Target: ribosome-binding factor A from Deferribacter, possibly a single domain of it.

Target sequence: MEKGYRARRVSELIREELSKLIIYEVKDPLVKSVIITAVKVSNDLSLAKIYFRSYDLEMDLNDVLKGLNRSKGFLRENIKKSLRLKKIPSLEFYIDDVVDEGLKIDNIIKKLHDS

Starting antibody Fv, with heavy (HC) and light (LC) chains each numbered sequentially: VH: QVQLQESGPGLVKPSETLSLTCTVSGGSVSSSYQRLGWIRQPPGKGLEWIGSIVFGEVLLYNPSLKSRVTISVDTSKNQFSLKMNSMTAADTAVYYCARATARTISKSSKGYTAAIDYWGQGTLVTVSS VL: QSALTQPPSVSGAPGQRVAISCTGSSANIGAGSSVHWYQQLPRTAPKLLIYGNDKRPSGVPDRFSGSQSGTSASLVITGLQPEDEADYFCQSRDSSNGEWVFGTGTKVTVL

Here is the predicted structure of the unmutated complex.
């Protein structure tokens, strides 16, 4: 097998399972709007970097991040059970703020064309 | 500048399906900093939210209407559409398509406001036999 | 869902001040959700008037101002003009799911 194949497969499985858990099992209202946009698992399977956004444009993503971190133990345990992993990755959540990126680009274009 | 234009029939028979399309110009139906939506207003009455699209793919519906509403996106035509089945006289209203654009609240916050800054002109849909 | 409550009508003479209340709940305005205001002239689409509780888009005169406190918001028009005769709607969102919630609407009459 190529190096990284196992990490990519685990990444996909974690993304799928995590998305299901958010929809069906997590009760924290700060987490209910979460969309997982990417999962990147290290090659030794020790760490999963999880990127997320919210479909509620007016939700403060720092508050959502706090909600995710409060739910981390529950999420990690359910991923462990569902995927039957020998070593369960630590979960780290990262904001994927596509709104902020789009607004920065528009502001640059505005400044170049304003008179 | 962004413009929205509704198109579709103005008269629908009871029990039939309404089909409306919103054409977007001057912007993309897939933009990352917007929420697109359908809103209706019965004559002489207030505004009722029907449903929305966020990021060009995530669908949100008014729970009271969800069972008979479908919203879809056609990125190749830069359009989004509303279908509402089982129409009754109570569904007679002006139907608007709309766009809410995200704006920053503060420099340090990851929160935004998303007021509806673009509205279509509206199309009256009458449900009558 | 549940609407934001507004008075059905307010009136004033040209040059006067009118205020429109918008009353929500702990599920929307009281949870910190922003309030937006729209002006709807007769037989036209609504137009954004105030966003983020108190901010004016470009082109909106400074005689329009907004505020929010507790579970309520207010739109104030000073120096009332004949062209201000319209319907005014507040709007917020449900803090748990992002659903748009509109006010019941207020007709402003210029005497």
């Amino acid at each position: 097998m190529e190096k990284g194949y196992r990490a990519r497969r685990v990444s996909e499985l974690i993304r799928e399972e995590l998305s299901k858990l958010i929809i069906y099992e997590v009760k924290d209202p700060l987490v209910k709007s979460v969309i997982i946009t990417a999962v990147k698992v290290s090659n030794d399977l020790s760490l999963a970097k999880i990127y997320f956004r919210s479909y509620d444009l007016e939700m403060d993503l720092n508050d959502v991040l706090k909600g995710l971190n409060r739910s981390k133990g529950f999420l990690r345990e359910n991923i462990k059970k569902s995927l039957r992993l020998k070593k369960i990755p630590s979960l780290e959540f990262y904001i994927d703020d596509v709104v902020d990126e789009g607004l920065k680009i528009d502001n640059i274009i505005k400044k170049l064309h304003d008179s | 500048q962004v413009q929205l234009q509704e198109s579709g029939p103005g008269l629908v028979k009871p029990s039939e399906t309404l089909s409306l399309t919103c054409t977007v110009s001057g912007g993309s139906v897939s933009s990352s900093y917007q929420r697109l939506g359908w809103i209706r207003q019965p004559p002489g009455k207030g505004l009722e939210w029907i449903g929305s699209i966020v990021f060009g793919e995530v669908l949100l519906y008014n729970p009271s209407l969800k069972s008979r509403v479908t919203i879809s996106v056609d990125t190749s035509k830069n359009q989004f559409s509303l279908k509402m089945n089982s129409m009754t006289a109570a569904d007679t209203a002006v139907y608007y398509c709309a766009r809410a654009t995200a704006r920053t609240i503060s420099k340090s916050s990851k929160g935004y406001t998303a007021a509806i800054d673009y509205w279509g002109q509206g199309t009256l849909v009458t449900v009558s036999s | 869902q549940s609407a934001l409550t507004q008075p059905p009508s307010v009136s004033g003479a040209p040059g006067q001040r009118v205020a429109i209340s918008c009353t929500g709940s702990s599920a929307n305005i009281g949870a910190g959700s922003s309030v937006h205001w729209y002006q709807q002239l007769p037989r036209t689409a609504p137009k954004l008037l105030i966003y983020g509780n108190d901010k004016r888009p470009s082109g909106v005169p400074d005689r329009f101002s907004g505020s929010q406190s507790g579970t309520s918001a207010s739109l104030v028009i000073t120096g009332l003009q004949p062209e201000d005769e319209a319907d005014y709607f507040c709007q917020s969102r449900d803090s748990s799911n992002g659903e748009w919630v509109f006010g019941t609407g207020t007709k402003v009459t210029v005497l």

All structures and binding effects described here were predicted by computation, and none was measured.

Candidate 1 was HC R35F + HC F55Y + LC S95A. HC Phe55 had rested against target Arg53, Ser54, Leu57 and Val98, while HC Arg35 grazed target Leu57 and LC Ser95 grazed target Met59. When it came to this trio, predicted binding got far worse. No reliable pose emerged to show why, and the starting design remained the baseline.

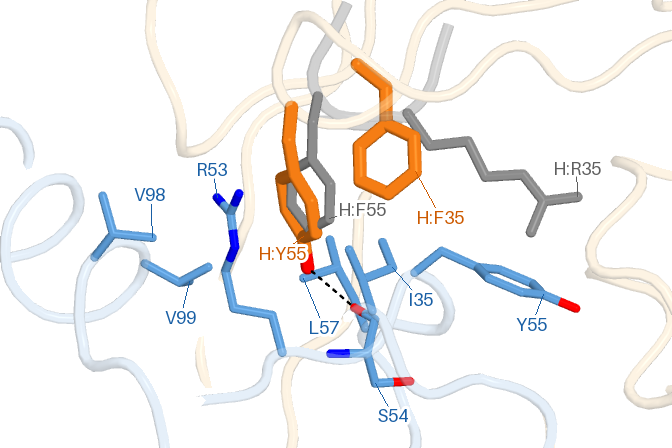
HC F55Y + HC R35F near target Arg53, Leu57 and Val98, with old side chains gray, new ones orange and target residues blue. In every panel, a dashed line is a polar contact in that particular model; the discussion ignores those that don't recur across predictions.

Candidate 2 was HC Y33F + HC A100V + HC S109D. HC Tyr33 had lain against target Val99, Gly102 and Leu103 and hydrogen-bonded to Asp106. HC Ala100 had brushed target Leu57, and HC Ser109 had hydrogen-bonded to target Asp60. With these mutations, the binder was expected to bind far less tightly. It could not be placed confidently, but losing a hydroxyl and putting an acid beside target Asp60 were both plausible costs.

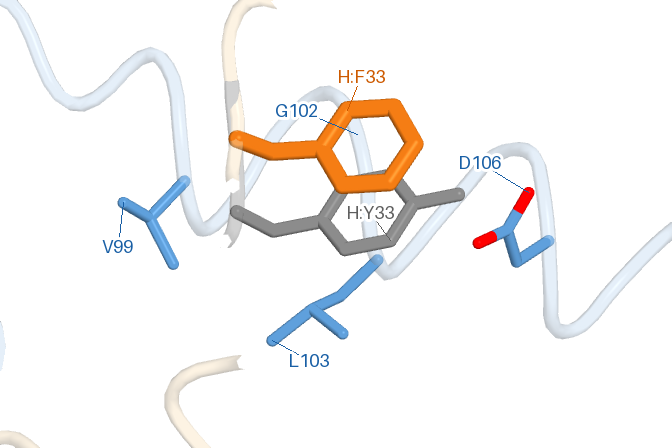
HC Y33F, laid onto the baseline pose, beside target Val99, Gly102, Leu103 and Asp106.

Candidate 3 was HC Y33F + HC L60I + LC N97R. Besides the tyrosine bonded to target Asp106, it altered two neighbors of target Tyr55: HC Leu60 had pressed against it, and LC Asn97 had just reached it. Predicted effect on the binder's hold: far looser. Again there was no dependable pose. Suspicion fell on the recurring HC Y33F, though it was never tested alone.

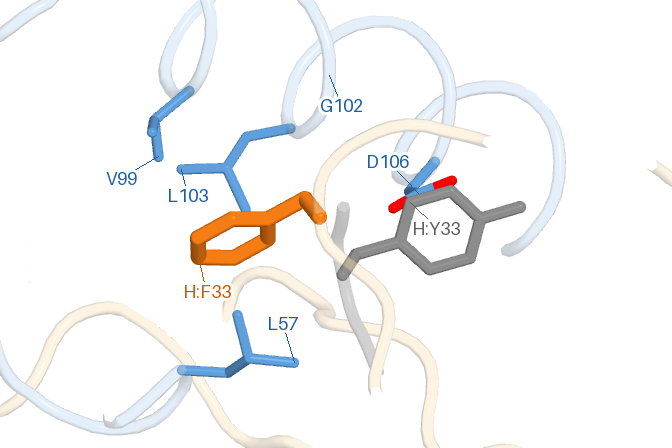
HC Y33F among target Leu57, Val99, Leu103 and Asp106.

Candidate 4 was HC S32N + HC A100G + HC Y112R. HC Ser32 had hydrogen-bonded to the backbone of target Val98, and HC Ala100 had skimmed target Leu57. HC Tyr112 had covered target Val99, Asp100 and Leu103, bonding to Asp97 and the Asp100 backbone. When these mutations entered the baseline, computed binding held about steady, and they were not kept. HC Arg112 formed a salt bridge with target Asp97, and in a shifted pose HC Tyr33 traded target Asp106 for Val98. These gains may have offset the lost contacts.

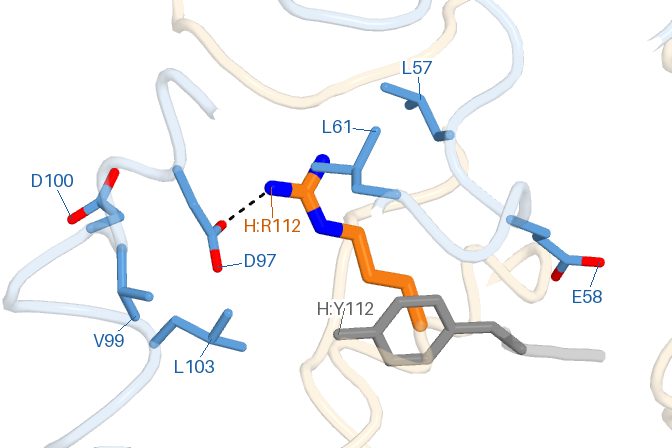
HC Y112R near target Asp97, Val99, Asp100 and Leu103.

Candidate 5 was HC A100D + HC Y112F + LC R93S. HC Ala100 had bordered target Leu57, HC Tyr112 had bonded to target Asp97 and Asp100, and LC Arg93 had made a salt bridge with target Asp56 and a bond to the Glu58 backbone. Checked in silico, the set looked like a major downgrade. No trustworthy pose resulted, but adding an acid and removing a base probably suited this acidic surface poorly.

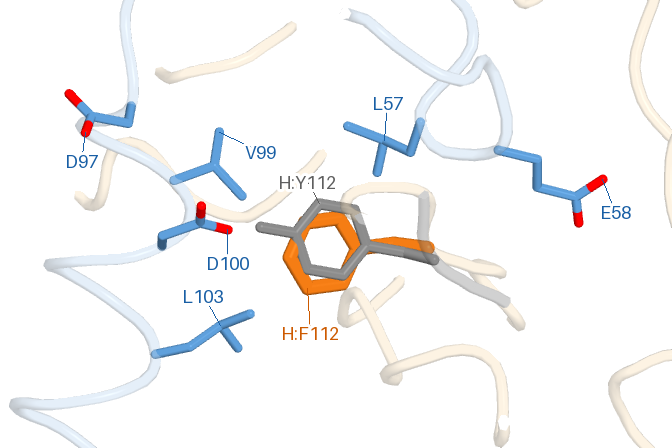
HC Y112F beside target Asp97, Val99, Asp100 and Leu103.

Candidate 6 was HC V54W + HC G111Y + HC Y112N. HC Val54 had sat against target Tyr55 and Leu57, HC Gly111 had lightly touched target Met59 and Asp60, and HC Tyr112 had held the patch around target Asp100. As for predicted binding, it got much worse. Without a credible pose, crowding by the two new rings was only a guess.

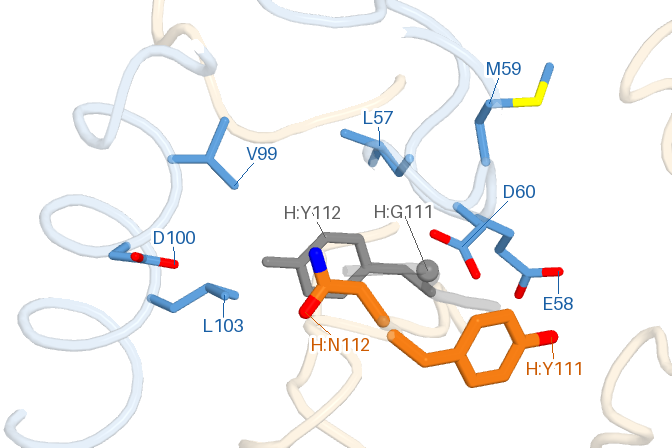
HC Y112N + HC G111Y near target Met59, Asp60, Asp100 and Leu103.

Candidate 7 was HC V54S + HC T104S + LC G98F. HC Val54 had contacted target Tyr55 and Leu57, whereas HC Thr104 and LC Gly98 had scarcely reached target Leu103 and Asp56, respectively. With this set, the binder was expected to bind more tightly, and it became the baseline. LC Phe98 spread across target Lys32, Ser33, Tyr55, Asp56 and Met59. HC Ser54 kept target Tyr55, and HC Ser104 had no stable partner. Filling unused space with an aromatic ring likely outweighed hydrogen bonds lost at HC Ser32 and HC Tyr33, although its effect was not isolated.

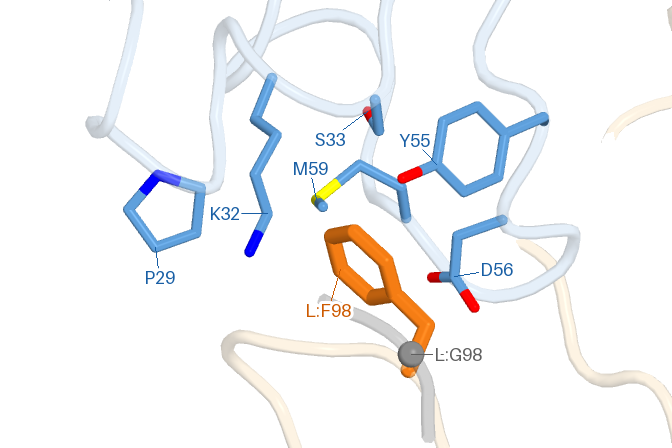
LC G98F among target Lys32, Ser33, Tyr55, Asp56 and Met59.

Candidate 8 was HC K110Y + HC G111K + LC S95A. HC Lys110 had paired with target Asp97 and Asp100, leaned on Asn62 and Ile95, and shared a backbone hydrogen bond with Leu61. HC Gly111 had grazed target Asp60, and LC Ser95 target Pro29. Modelled effect on the hold: tighter, so all three were carried forward. HC Tyr110 kept the backbone bond and lay against target Leu61 and Ile95, while the other two stayed marginal. Hydrophobic packing may have been worth more here than the salt bridges.

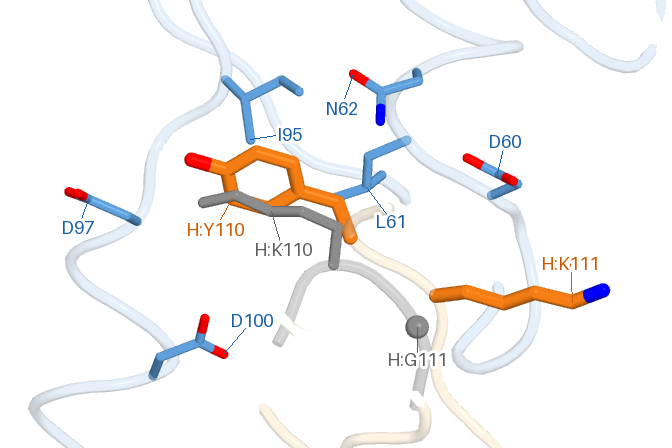
HC K110Y + HC G111K near target Asp60, Leu61, Ile95 and Asp97.

Candidate 9 was HC V58M + HC A100M + LC S96L. HC Val58 had rested on target Tyr55 and LC Ser96 on target Pro29, with HC Ala100 just reaching target Leu57. When these went into the baseline, predicted binding declined sharply, and they were dropped. HC Met58 added target Ile35 and HC Met100 pressed on target Leu57, but LC Leu96 and HC Ser54 lost their partners. The contacts did not explain so large a decline.

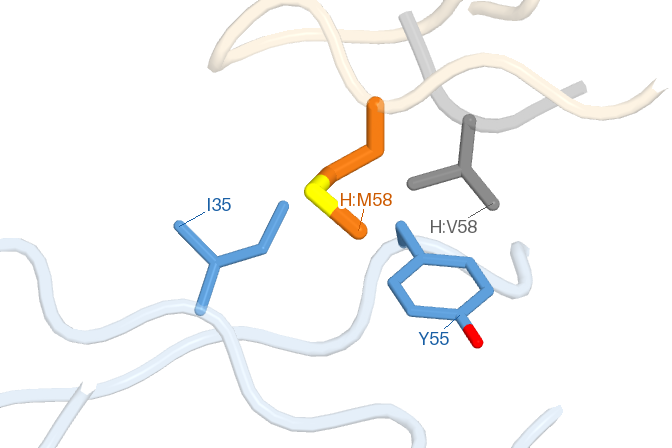
HC V58M beside target Ile35 and Tyr55.

Candidate 10 was HC S104G + LC H36K. HC Ser104 had lacked a consistent contact, and LC His36 had hydrogen-bonded to target Glu58. In silico the pair looked like an upgrade, and it joined the baseline. HC Gly104 made backbone-to-backbone bonds with target Lys104 and Asp106, and LC Lys36 formed a salt bridge with target Glu58, which lost some other bonds. HC Ser28 and HC Ser31 gained bonds along target Asp100 to Gly102. Glycine's flexibility may have let the loop align with the target strand, though the new charge pair could share the credit.

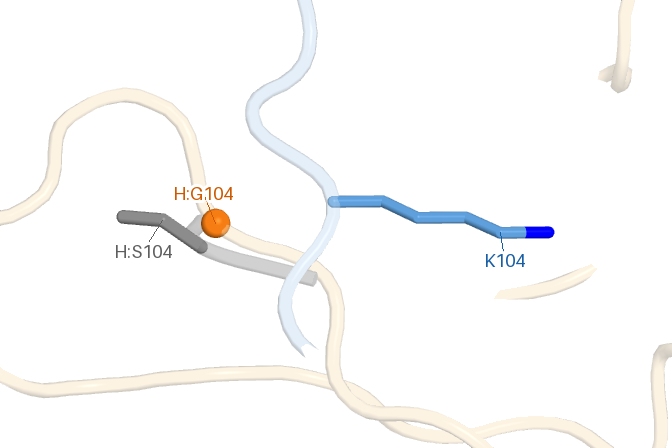
HC S104G near target Lys104, with the old binder laid onto the new pose.

Candidate 11 was HC G104D + LC N97H + LC F98Y. HC Gly104 had supplied those backbone bonds, LC Asn97 had brushed target Lys32, and LC Phe98 had covered target Ser33, Tyr55, Asp56 and Met59. When it came to these mutations, computed binding got worse, and the baseline stood. The pose moved, leaving HC Asp104 with only a glancing contact to target Asn107. LC Tyr98 bonded to the backbone of target Pro29 but left Met59. The lost backbone pairing seemed the likeliest cost.

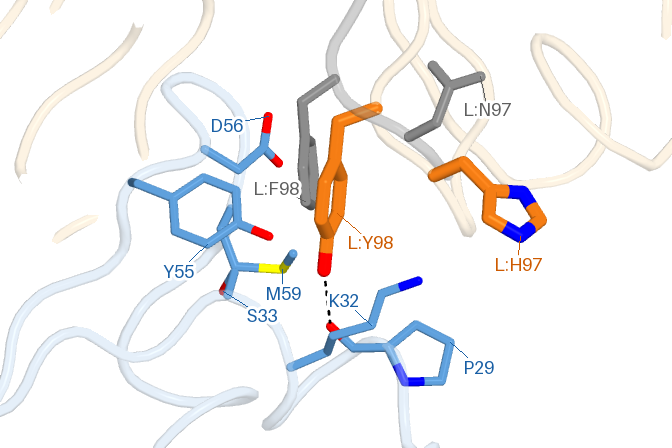
LC F98Y + LC N97H near target Pro29, Lys32, Tyr55 and Met59.

Candidate 12 was HC S31H + HC Y33L + LC R93N. HC Ser31 had bonded to target Asp100 and Gly102. HC Tyr33 had bonded to target Arg53 and Val98 while nestling among Val99, Asp100, Gly102 and Leu103, and LC Arg93 had paired with target Asp56. With these replaced, the binder was expected to bind much less tightly. In a displaced pose, HC His31 reached target Asp106, HC Leu33 made only hydrophobic contacts, and the salt bridge vanished. Dismantling this polar network probably hurt.

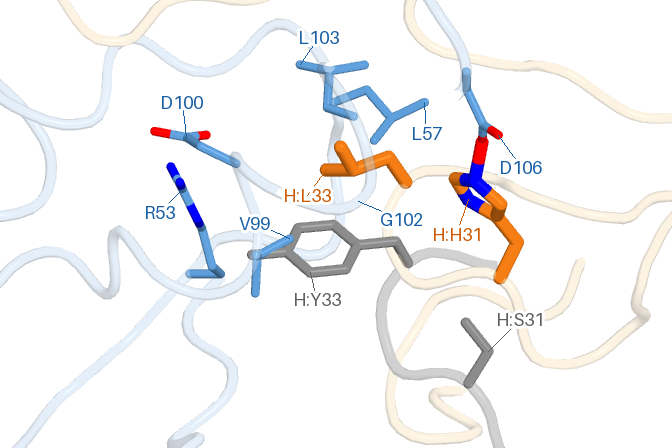
HC Y33L + HC S31H among target Arg53, Val99, Asp100, Leu103 and Asp106.

Candidate 13 was LC R93T + LC F98L, replacing the arginine paired with target Asp56 and the ring spanning target Ser33, Tyr55, Asp56 and Met59. Predicted effect on the hold: about the same, so the baseline stayed. LC Thr93 only skimmed target Glu58, and LC Leu98 retained target Tyr55 and Asp56. New bonds from HC Ala114 and LC Ser33 to target Glu58 may have compensated.

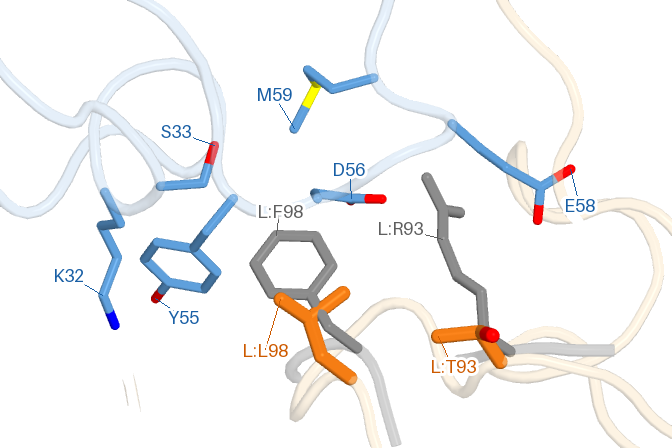
LC F98L + LC R93T near target Tyr55, Asp56, Glu58 and Met59.

Candidate 14 was HC R103Q + HC Y110K + LC F98P. HC Arg103 had lain against target Lys104 despite their like charges, HC Tyr110 against target Leu61, Ile95 and Asp97, and LC Phe98 across the target Tyr55 patch. When these entered the baseline, modelled binding declined steeply. HC Gln103 barely reached target Ile105, HC Lys110 regained a salt bridge to target Asp97, and LC Pro98 lost target Ser33 and Met59. The pose shifted, breaking bonds from HC Ser28 and HC Ser31. These losses apparently outweighed the better charge matching.

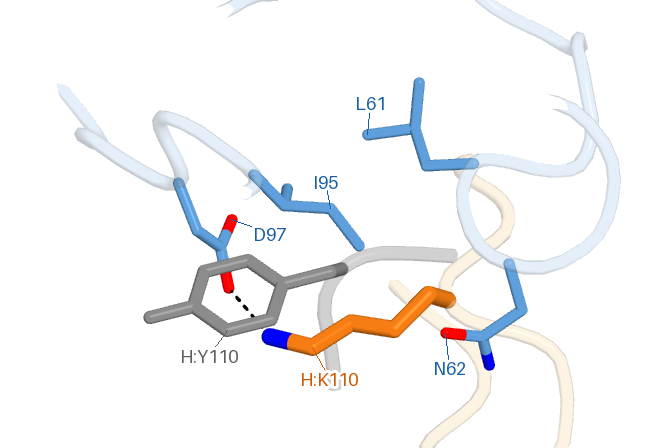
HC Y110K near target Leu61, Asn62, Ile95 and Asp97, with the old binder laid onto the new pose.

Candidate 10 was the best overall, with a confidently modelled interface and far better predicted binding than the start. It carried HC V54S + T104G + K110Y + G111K and LC H36K + S95A + G98F.

Final sequence: VH: QVQLQESGPGLVKPSETLSLTCTVSGGSVSSSYQRLGWIRQPPGKGLEWIGSISFGEVLLYNPSLKSRVTISVDTSKNQFSLKMNSMTAADTAVYYCARATARGISKSSYKYTAAIDYWGQGTLVTVSS VL: QSALTQPPSVSGAPGQRVAISCTGSSANIGAGSSVKWYQQLPRTAPKLLIYGNDKRPSGVPDRFSGSQSGTSASLVITGLQPEDEADYFCQSRDASNFEWVFGTGTKVTVL

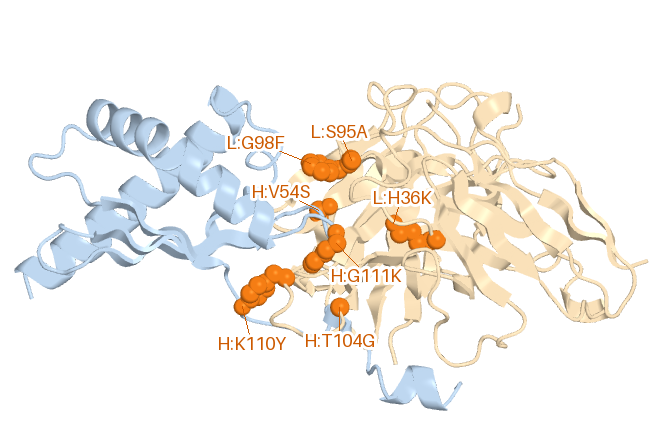
The final complex, with the target pale blue, the binder pale orange and side chains that differ from the start as orange spheres.

The predictions favored aromatic packing at three sites: LC Phe98 by target Tyr55 and Met59, HC Tyr110 on target Leu61 and Ile95, and HC Tyr33, with its hydroxyl, by target Arg53, Val99 and Leu103. They also favored HC Gly104 for backbone pairing with target Lys104 and Asp106, small hydrogen-bonding residues at HC 31 and 32, and a positive side chain at LC 36 facing target Glu58. HC Tyr112, LC Arg93 and even LC Phe98 were replaceable in certain combinations, without gain. The predictions disfavored sets that added acids to the long HC loop at 100, 104 or 109, replaced HC Tyr33, or enlarged HC 54 or 100. Because mutations always came in groups, each single-position preference remained an inference.